A phenylalanine set among leucines marks a helical face of the target, a GAF domain-containing protein from Paenibacillus. The starting minibinder lays two helices across this face.

Target sequence: MKDIIDSLKHFKLTKEIRTLLTQIHPMNKRQSDLYNVFKKLYDSELIGDQELFSLQTRLSLSHYCMTMEEKLNGLLCGAYLFEEDEKRLWFGAGPSIPDGYKEYSHGLDVKMDIPGGAEEPIYLRNTLIVSNIERGEDIVTLNHKKEMMADGFKSYCCTPLEYQGKMIGHTVLFSDQLRDFSGSEIDMFQDHRNQIEKRLSQIKDEIIFILKKSQ

Starting binder sequence: KRKEDIVDLIKELIEAIDASPKDNKKFHIDVAELLIDAFKRYIKKNPDDDEINKLLKEMIKYLEDKIKKLKEE

Computed backbone of the complex, before any changes:
Amino acid sequence: MKDIIDSLKHFKLTKEIRTLLTQIHPMNKRQSDLYNVFKKLYDSELIGDQELFSLQTRLSLSHYCMTMEEKLNGLLCGAYLFEEDEKRLWFGAGPSIPDGYKEYSHGLDVKMDIPGGAEEPIYLRNTLIVSNIERGEDIVTLNHKKEMMADGFKSYCCTPLEYQGKMIGHTVLFSDQLRDFSGSEIDMFQDHRNQIEKRLSQIKDEIIFILKKSQ
Amino acid sequence: KRKEDIVDLIKELIEAIDASPKDNKKFHIDVAELLIDAFKRYIKKNPDDDEINKLLKEMIKYLEDKIKKLKEE
């Protein structure tokens, strides 16, 4: 209740926010065509700021993940936003990620995803490589591990999105093969991440607001 | 004339939605749900806009049927 009221008070789709979203990642032709129709609906007042912002956000994050997948063959990219107050990861995009994993991971309470006695999962602060989900170190809870395996994943690499010392999100590359991720692959993944961290940090709360409204 | 412009825009929207890759149906369900919510909000805020509201109600029904079909695939 209070979070909804506060979000309504703060959310406005300004020209500045729209500009920031176009700078996260350019859309492909089909995404651009769909966005252009949404912009016309917006100009006709049939949809509001939230709908245009939500579409633009989903298209931009989806294209960001697709571009990463194009750079690294055979990998499935996902991107999440981190809600600091609730300690939750909200699914932003994962164009090739199976629906089962999207449903499991959307709104994931990271405090409940800790194997053992740590205060937070190590994946929030560290780039991690898990070359073998089934037999590797326990990075996540058993239930999370079982969900990954049920979705056909055998390995992954993940890295936090951080800006000026703040955790803003999390990205992951899944594989259906046992896989060692090379140093050059990790560098490429981190360089791609670095391109969006500042821009995402500037609009994180607005993005989380719309990601939560879908539920 | 305004109604005609909105009808043309709705047709363009349907074409843009249908032109997408079939393997991204969850995205299209999300888009349709966004539109349904937006159109319901417009109708609530603009109760006297009878011609546009009738068109939006028809579009809501179309989008709901499309979501149902996509979930059945």
């Amino acid at each position: 209740m209070k979070d909804i009221i506060d979000s309504l008070k703060h959310f406005k789709l300004t020209k500045e926010i729209r500009t920031l979203l176009t700078q996260i990642h350019p859309m492909n032709k089909r995404q651009s065509d769909l966005y252009n129709v949404f912009k016309k609906l917006y100009d006709s007042e049939l949809i509001g700021d939230q709908e245009l912002f939500s579409l633009q956000t989903r298209l931009s994050l989806s294209h960001y993940c697709m571009t990463m997948e194009e750079k690294l063959n055979g990998l499935l990219c996902g991107a999440y936003l981190f809600e600091e107050d609730e300690k939750r990861l909200w699914f932003g995009a994962g164009p090739s990620i199976p629906d089962g994993y999207k449903e499991y991971s959307h709104g994931l309470d990271v405090k409940m995803d800790i194997p053992g006695g740590a205060e937070e999962p190590i994946y929030l602060r560290n780039t991690l490589i898990v070359s073998n989900i089934e037999r590797g170190e326990d990075i996540v809870t058993l239930n999370h591990k079982k969900e990954m395996m049920a979705d056909g994943f055998k390995s992954y690499c993940c890295t936090p999105l951080e800006y000026q010392g703040k955790m803003i999100g999390h990205t992951v590359l899944f594989s259906d093969q046992l896989r060692d991720f090379s140093g050059s692959e990790i560098d490429m993944f981190q360089d791609h991440r670095n391109q969006i961290e500042k821009r995402l940090s500037q609009i994180k709360d607005e993005i989380i607001f719309i990601l939560k409204k879908s539920q | 004339k305004r109604k005609e412009d909105i009808v043309d825009l709705i047709k363009e929207l349907i074409e843009a939605i249908d032109a997408s890759p079939k393997d991204n149906k969850k995205f299209h369900i999300d888009v349709a749900e966004l539109l349904i919510d937006a159109f319901k909000r417009y109708i609530k805020k603009n109760p006297d806009d009878d011609e546009i509201n009738k068109l939006l109600k028809e579009m809501i029904k179309y989008l709901e049927d499309k979501i149902k079909k996509l979930k059945e695939e």

Each design is built from and compared with the best so far, the incumbent. All structures and effects are computational predictions, and none has been confirmed by experiment.

Q: What does p.Leu9Gly/p.Asp30Asn do to the starting binder?

A: It ranks far worse. Originally, binder Leu9 rests against target Lys40 and Leu41, and binder Asp30 forms a salt bridge with target Arg58. The new design cannot be placed reliably. Lost packing, a more flexible helix or lost charge could each contribute.

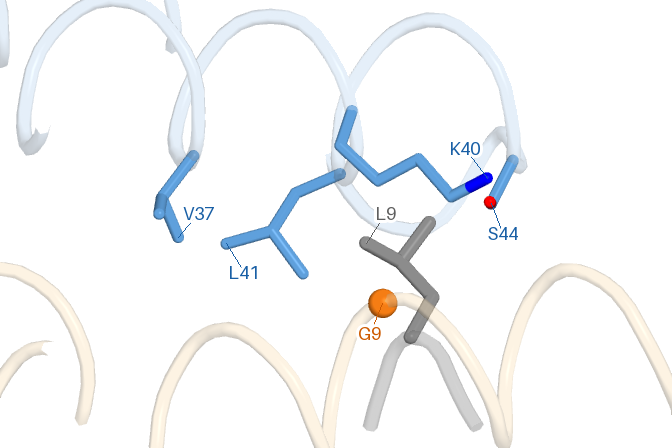
The p.Leu9Gly site, with the old side chain gray, the new residue orange, and target Val37, Lys40, Leu41 and Ser44 blue. The close-ups each come from a single predicted structure, whose polar contacts are dashed; the text goes by what most predictions agree on, which may be fewer bonds.

Q: How does p.Glu12Trp/p.Leu56Phe fare?

A: It is predicted to weaken binding greatly, and its placement is uncertain. Binder Glu12 pairs with target Lys40, while binder Leu56 only grazes target Leu46. Removing the salt bridge may matter, as may the added bulk at either position.

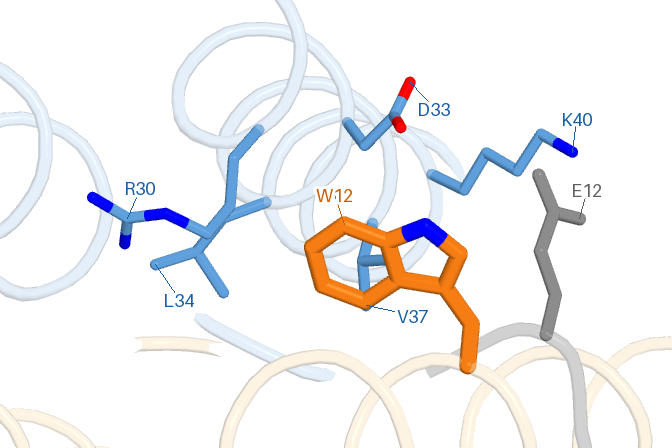
Mutation p.Glu12Trp beside target Asp33, Val37 and Lys40.

Q: What about p.Phe27Trp?

A: The ranking is about unchanged, so phenylalanine stays. Tryptophan keeps the contacts with target Leu34 and Leu59 but drops Arg58, suggesting that either aromatic ring can cover these leucines.

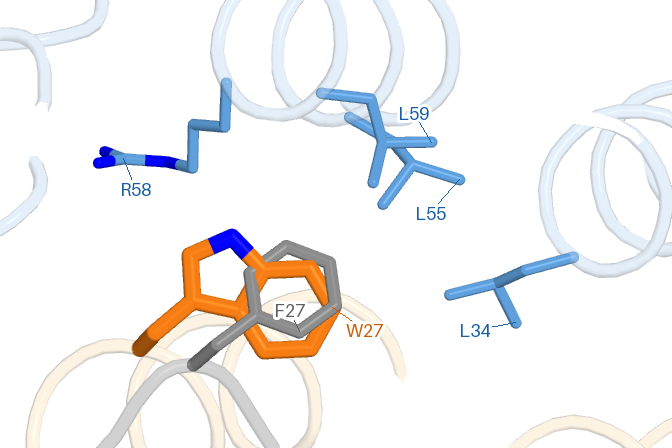
Mutation p.Phe27Trp among target Leu34, Leu55, Arg58 and Leu59.

Q: What follows from p.Ile52Trp?

A: The predicted effect is strongly negative. Ile52, in the binder's third helix, merely brushes target Leu46, and tryptophan makes no lasting target contact. The contacts do not explain this result; the large ring may disturb the binder's own fold.

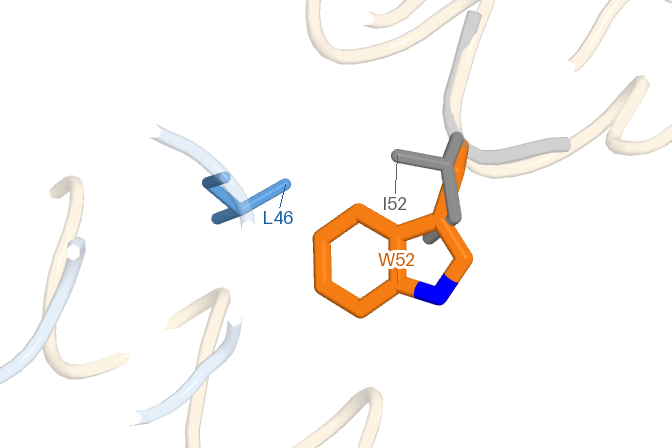
Mutation p.Ile52Trp with target Leu46.

Q: How does p.Ser20Tyr compare?

A: It ranks better and becomes the incumbent. Ser20, in the loop after the binder's first helix, hardly reaches target Arg30. Tyrosine lies against target Arg30, Gln31 and Leu59, so its ring probably covers surface that serine leaves open. Binder Lys26 also gains contact with target Phe91 and hydrogen bonds to target Ser214 and the Gln215 backbone.

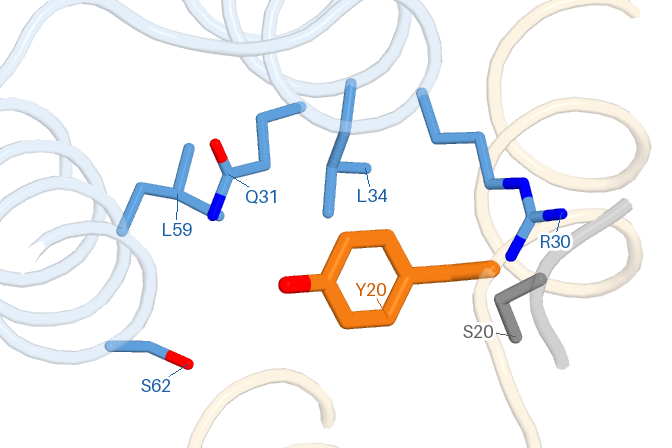
Mutation p.Ser20Tyr near target Arg30, Gln31 and Leu59.

Q: What happens with p.Tyr20Leu/p.Leu35Phe?

A: It is predicted to destabilize the complex greatly. Binder Leu20 only skims target Arg30, while binder Phe35 keeps target Phe38 and adds Leu34 and Leu41. The binder shifts, and its first helix loses contacts with target Val37 and Leu41. Either the missing tyrosine or crowding at position 35 could be responsible.

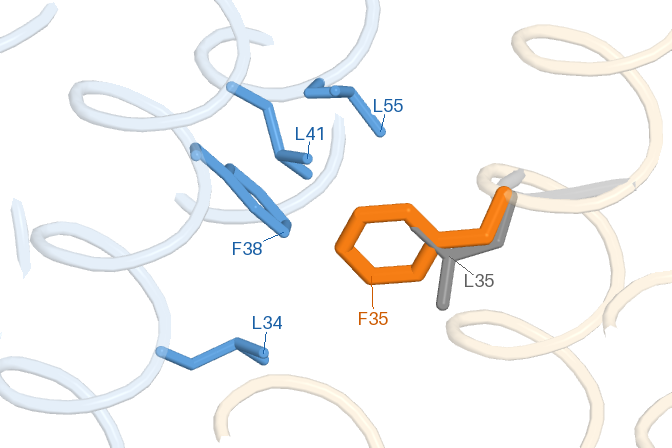
Mutation p.Leu35Phe near target Leu34, Phe38 and Leu41, with the old binder overlaid on the new pose.

Q: And p.Tyr20Thr?

A: This design ranks worse. Threonine has no persistent target contact, and binder Lys26 loses the interactions that came with tyrosine. Like serine, threonine seems too short to span the gap.

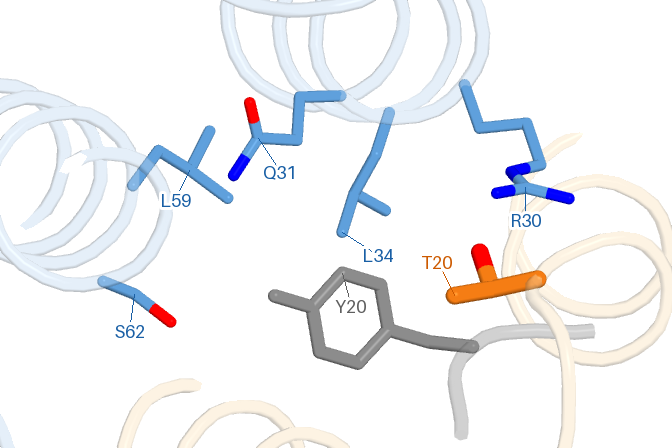
Mutation p.Tyr20Thr with target Arg30, Gln31 and Leu59.

Q: What is the effect of p.Asp30His/p.Arg41Tyr?

A: The predicted effect is large and negative. The binder's second helix gives up its salt bridges to target Arg58 and Glu51, and the pose changes. Binder His30 now meets target Ser62, Phe91, Ala93 and Pro95, while binder Tyr41 meets target Gln50 and Glu51. These contacts apparently cannot replace the charge pairs, though neither mutation is tested alone.

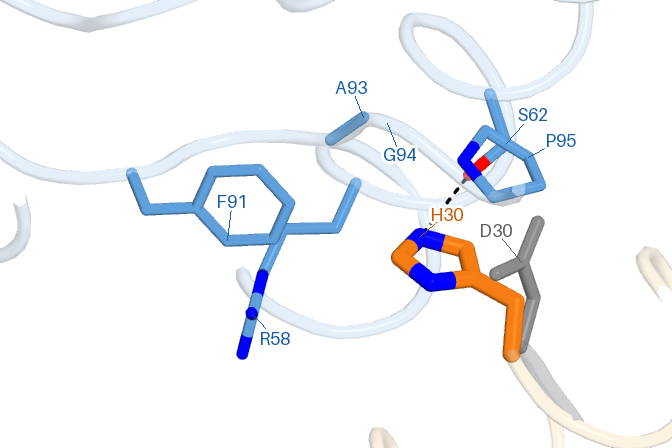
Mutation p.Asp30His near target Arg58, Ser62 and Phe91, with the old binder overlaid on the new pose.

Q: Where does p.Asn24Asp rank?

A: It ranks far better and is carried forward. In the binder loop, Asn24 scarcely touches target Pro95 and Lys102. Aspartate, similar in size but negative, forms a salt bridge with that lysine, which likely outweighs repulsion from nearby target Asp99.

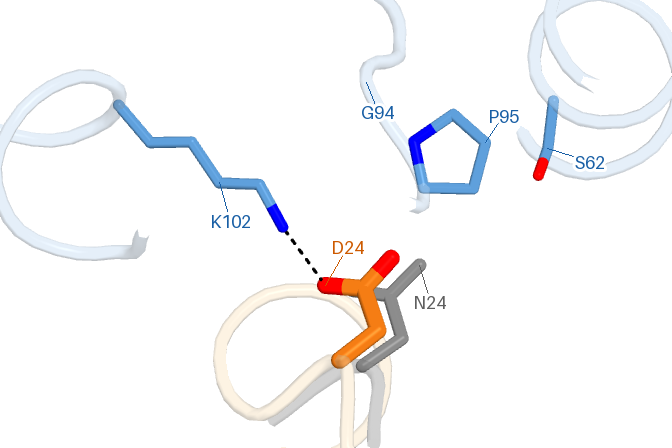
Mutation p.Asn24Asp beside target Pro95 and Lys102.

Q: What comes of p.Ile6Val/p.Val7Ala?

A: The predicted effect is roughly neutral, and the incumbent stays. Valine at binder position 6 still reaches target Leu46, and position 7 has no consistent target contact before or after.

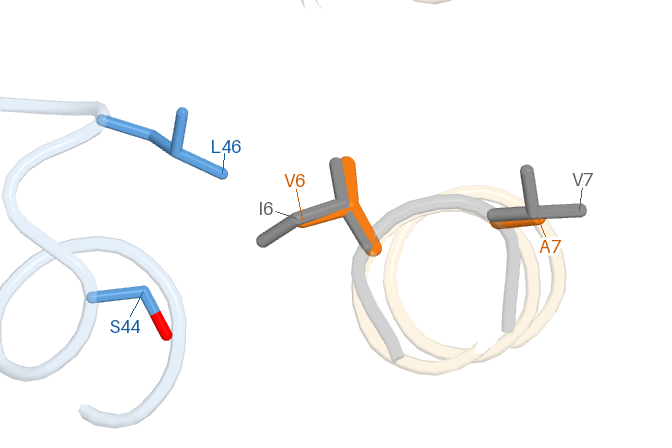
Mutations p.Ile6Val/p.Val7Ala with target Ser44 and Leu46.

Q: How does p.Leu35Met/p.Lys44Phe do?

A: It ranks about level and is not kept. Binder Met35 retains target Phe38 and adds Leu41 and Ile47, while binder Tyr20 loses target Arg30. Binder position 44 stays off the interface. Extra contacts need not improve a design.

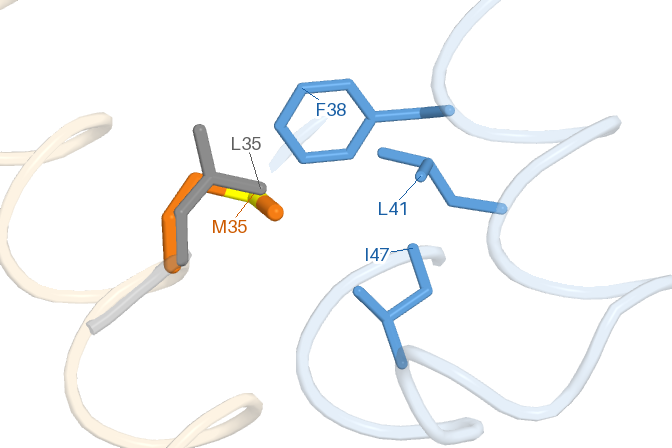
Mutation p.Leu35Met among target Phe38, Leu41 and Ile47.

Q: What does p.Phe27Leu do?

A: It is predicted to weaken binding. The incumbent's Phe27 spans target Leu34, Leu55 and Leu59, whereas leucine reaches only the last. Binder Asp24 also loses its bridge to target Lys102. Since tryptophan is tolerated, a broad aromatic surface seems to matter here.

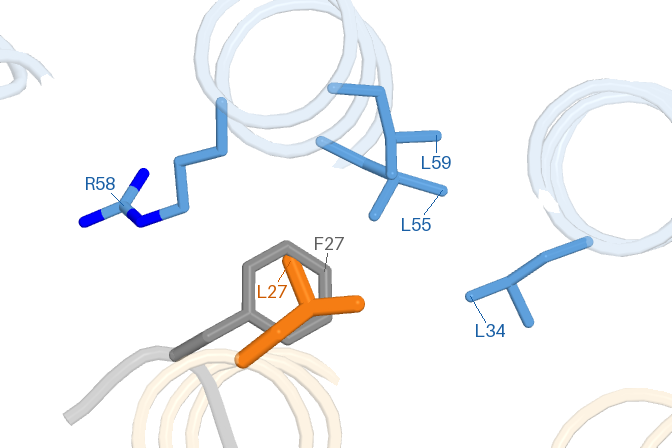
Mutation p.Phe27Leu among target Leu34, Leu55 and Leu59.

Q: What about p.Asp23Tyr/p.Leu34Ile?

A: The pair is predicted to stabilize the complex and becomes the incumbent. Binder Asp23 has no stable target partner, but tyrosine lies against target Met66 and Pro95 and hydrogen bonds to Glu69. Binder position 34 keeps target Glu51 and trades Ser54 for Leu55 and Arg58. Elsewhere, binder Tyr20 and Arg2 gain hydrogen bonds, while binder Asp24 loses its bridge to target Lys102. Wider nonpolar packing may explain the gain, but neither mutation can be credited alone.

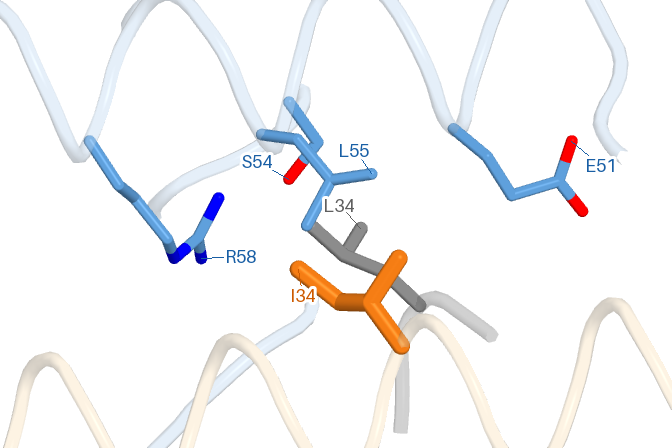
Mutation p.Leu34Ile beside target Glu51, Ser54, Leu55 and Arg58.

Q: How does p.Ala16Ile/p.Asp24Lys compare?

A: It ranks far worse. Binder Ile16 adds target Val37, and binder position 24 swaps a hydrogen bond to target Ser62 for a salt bridge with Glu69. However, binder Glu12 and Leu13 lose packing against target Lys40 and Phe38, respectively, and binder Tyr20 loses its hydrogen bond to target Ser62. Either larger side chain may displace its neighbours.

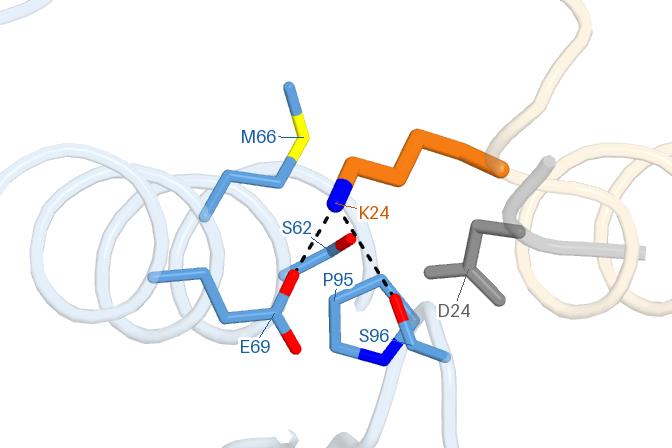
Mutation p.Asp24Lys near target Ser62, Met66, Glu69 and Pro95.

Q: What happens with p.Arg2Ala?

A: The ranking hardly moves, and arginine stays. Alanine gives up a hydrogen bond to the backbone of target Ser44, which therefore appears dispensable.

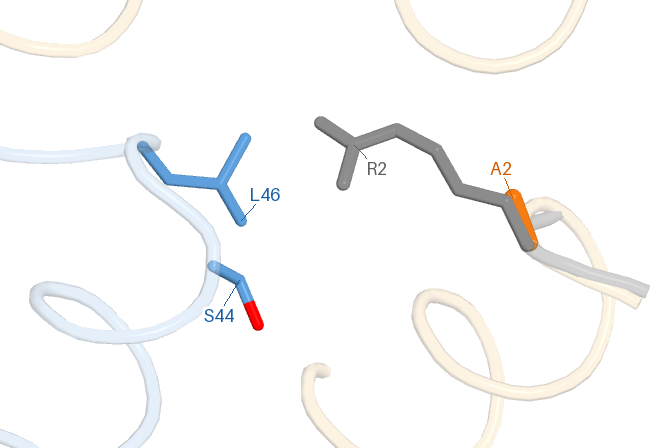
Mutation p.Arg2Ala with target Ser44 and Leu46.

Q: Which design is best overall?

A: The one carrying p.Ser20Tyr/p.Asp23Tyr/p.Asn24Asp/p.Leu34Ile, which ranks far better than the start and has a confidently predicted interface.

Its sequence: KRKEDIVDLIKELIEAIDAYPKYDKKFHIDVAEILIDAFKRYIKKNPDDDEINKLLKEMIKYLEDKIKKLKEE

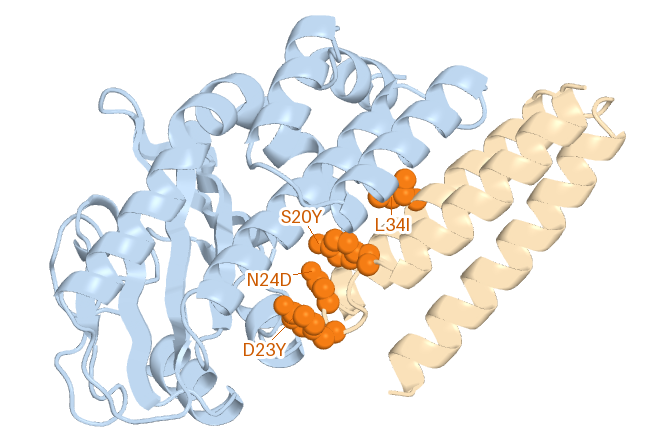
The final complex, with the target pale blue, the binder pale orange and side chains that differ from the start as orange spheres.

Q: What does this target want from a binder?

A: The predictions favor a nonpolar core bordered by complementary charges. Binder Leu9, Leu13, Val31, Ile34 and Leu35 cover the patch around target Phe38, Leu41 and Leu55, and an aromatic ring at position 27 spans target Leu34 and Leu59. Binder Glu12, Asp30 and Arg41 pair with target Lys40, Arg58 and Glu51, respectively.

In the binder loop, they favor tyrosine at 20 and aspartate at 24, although the aspartate's partner varies with its surroundings. Tyrosine at 23 is favored together with isoleucine at 34.

They disfavor short side chains at binder position 20, leucine at 27 and tryptophan at 52. Glycine at 9, added bulk at 16, lysine at 24, phenylalanine at 35 and removal of the helical salt bridges also look risky, though that evidence comes only from paired mutations.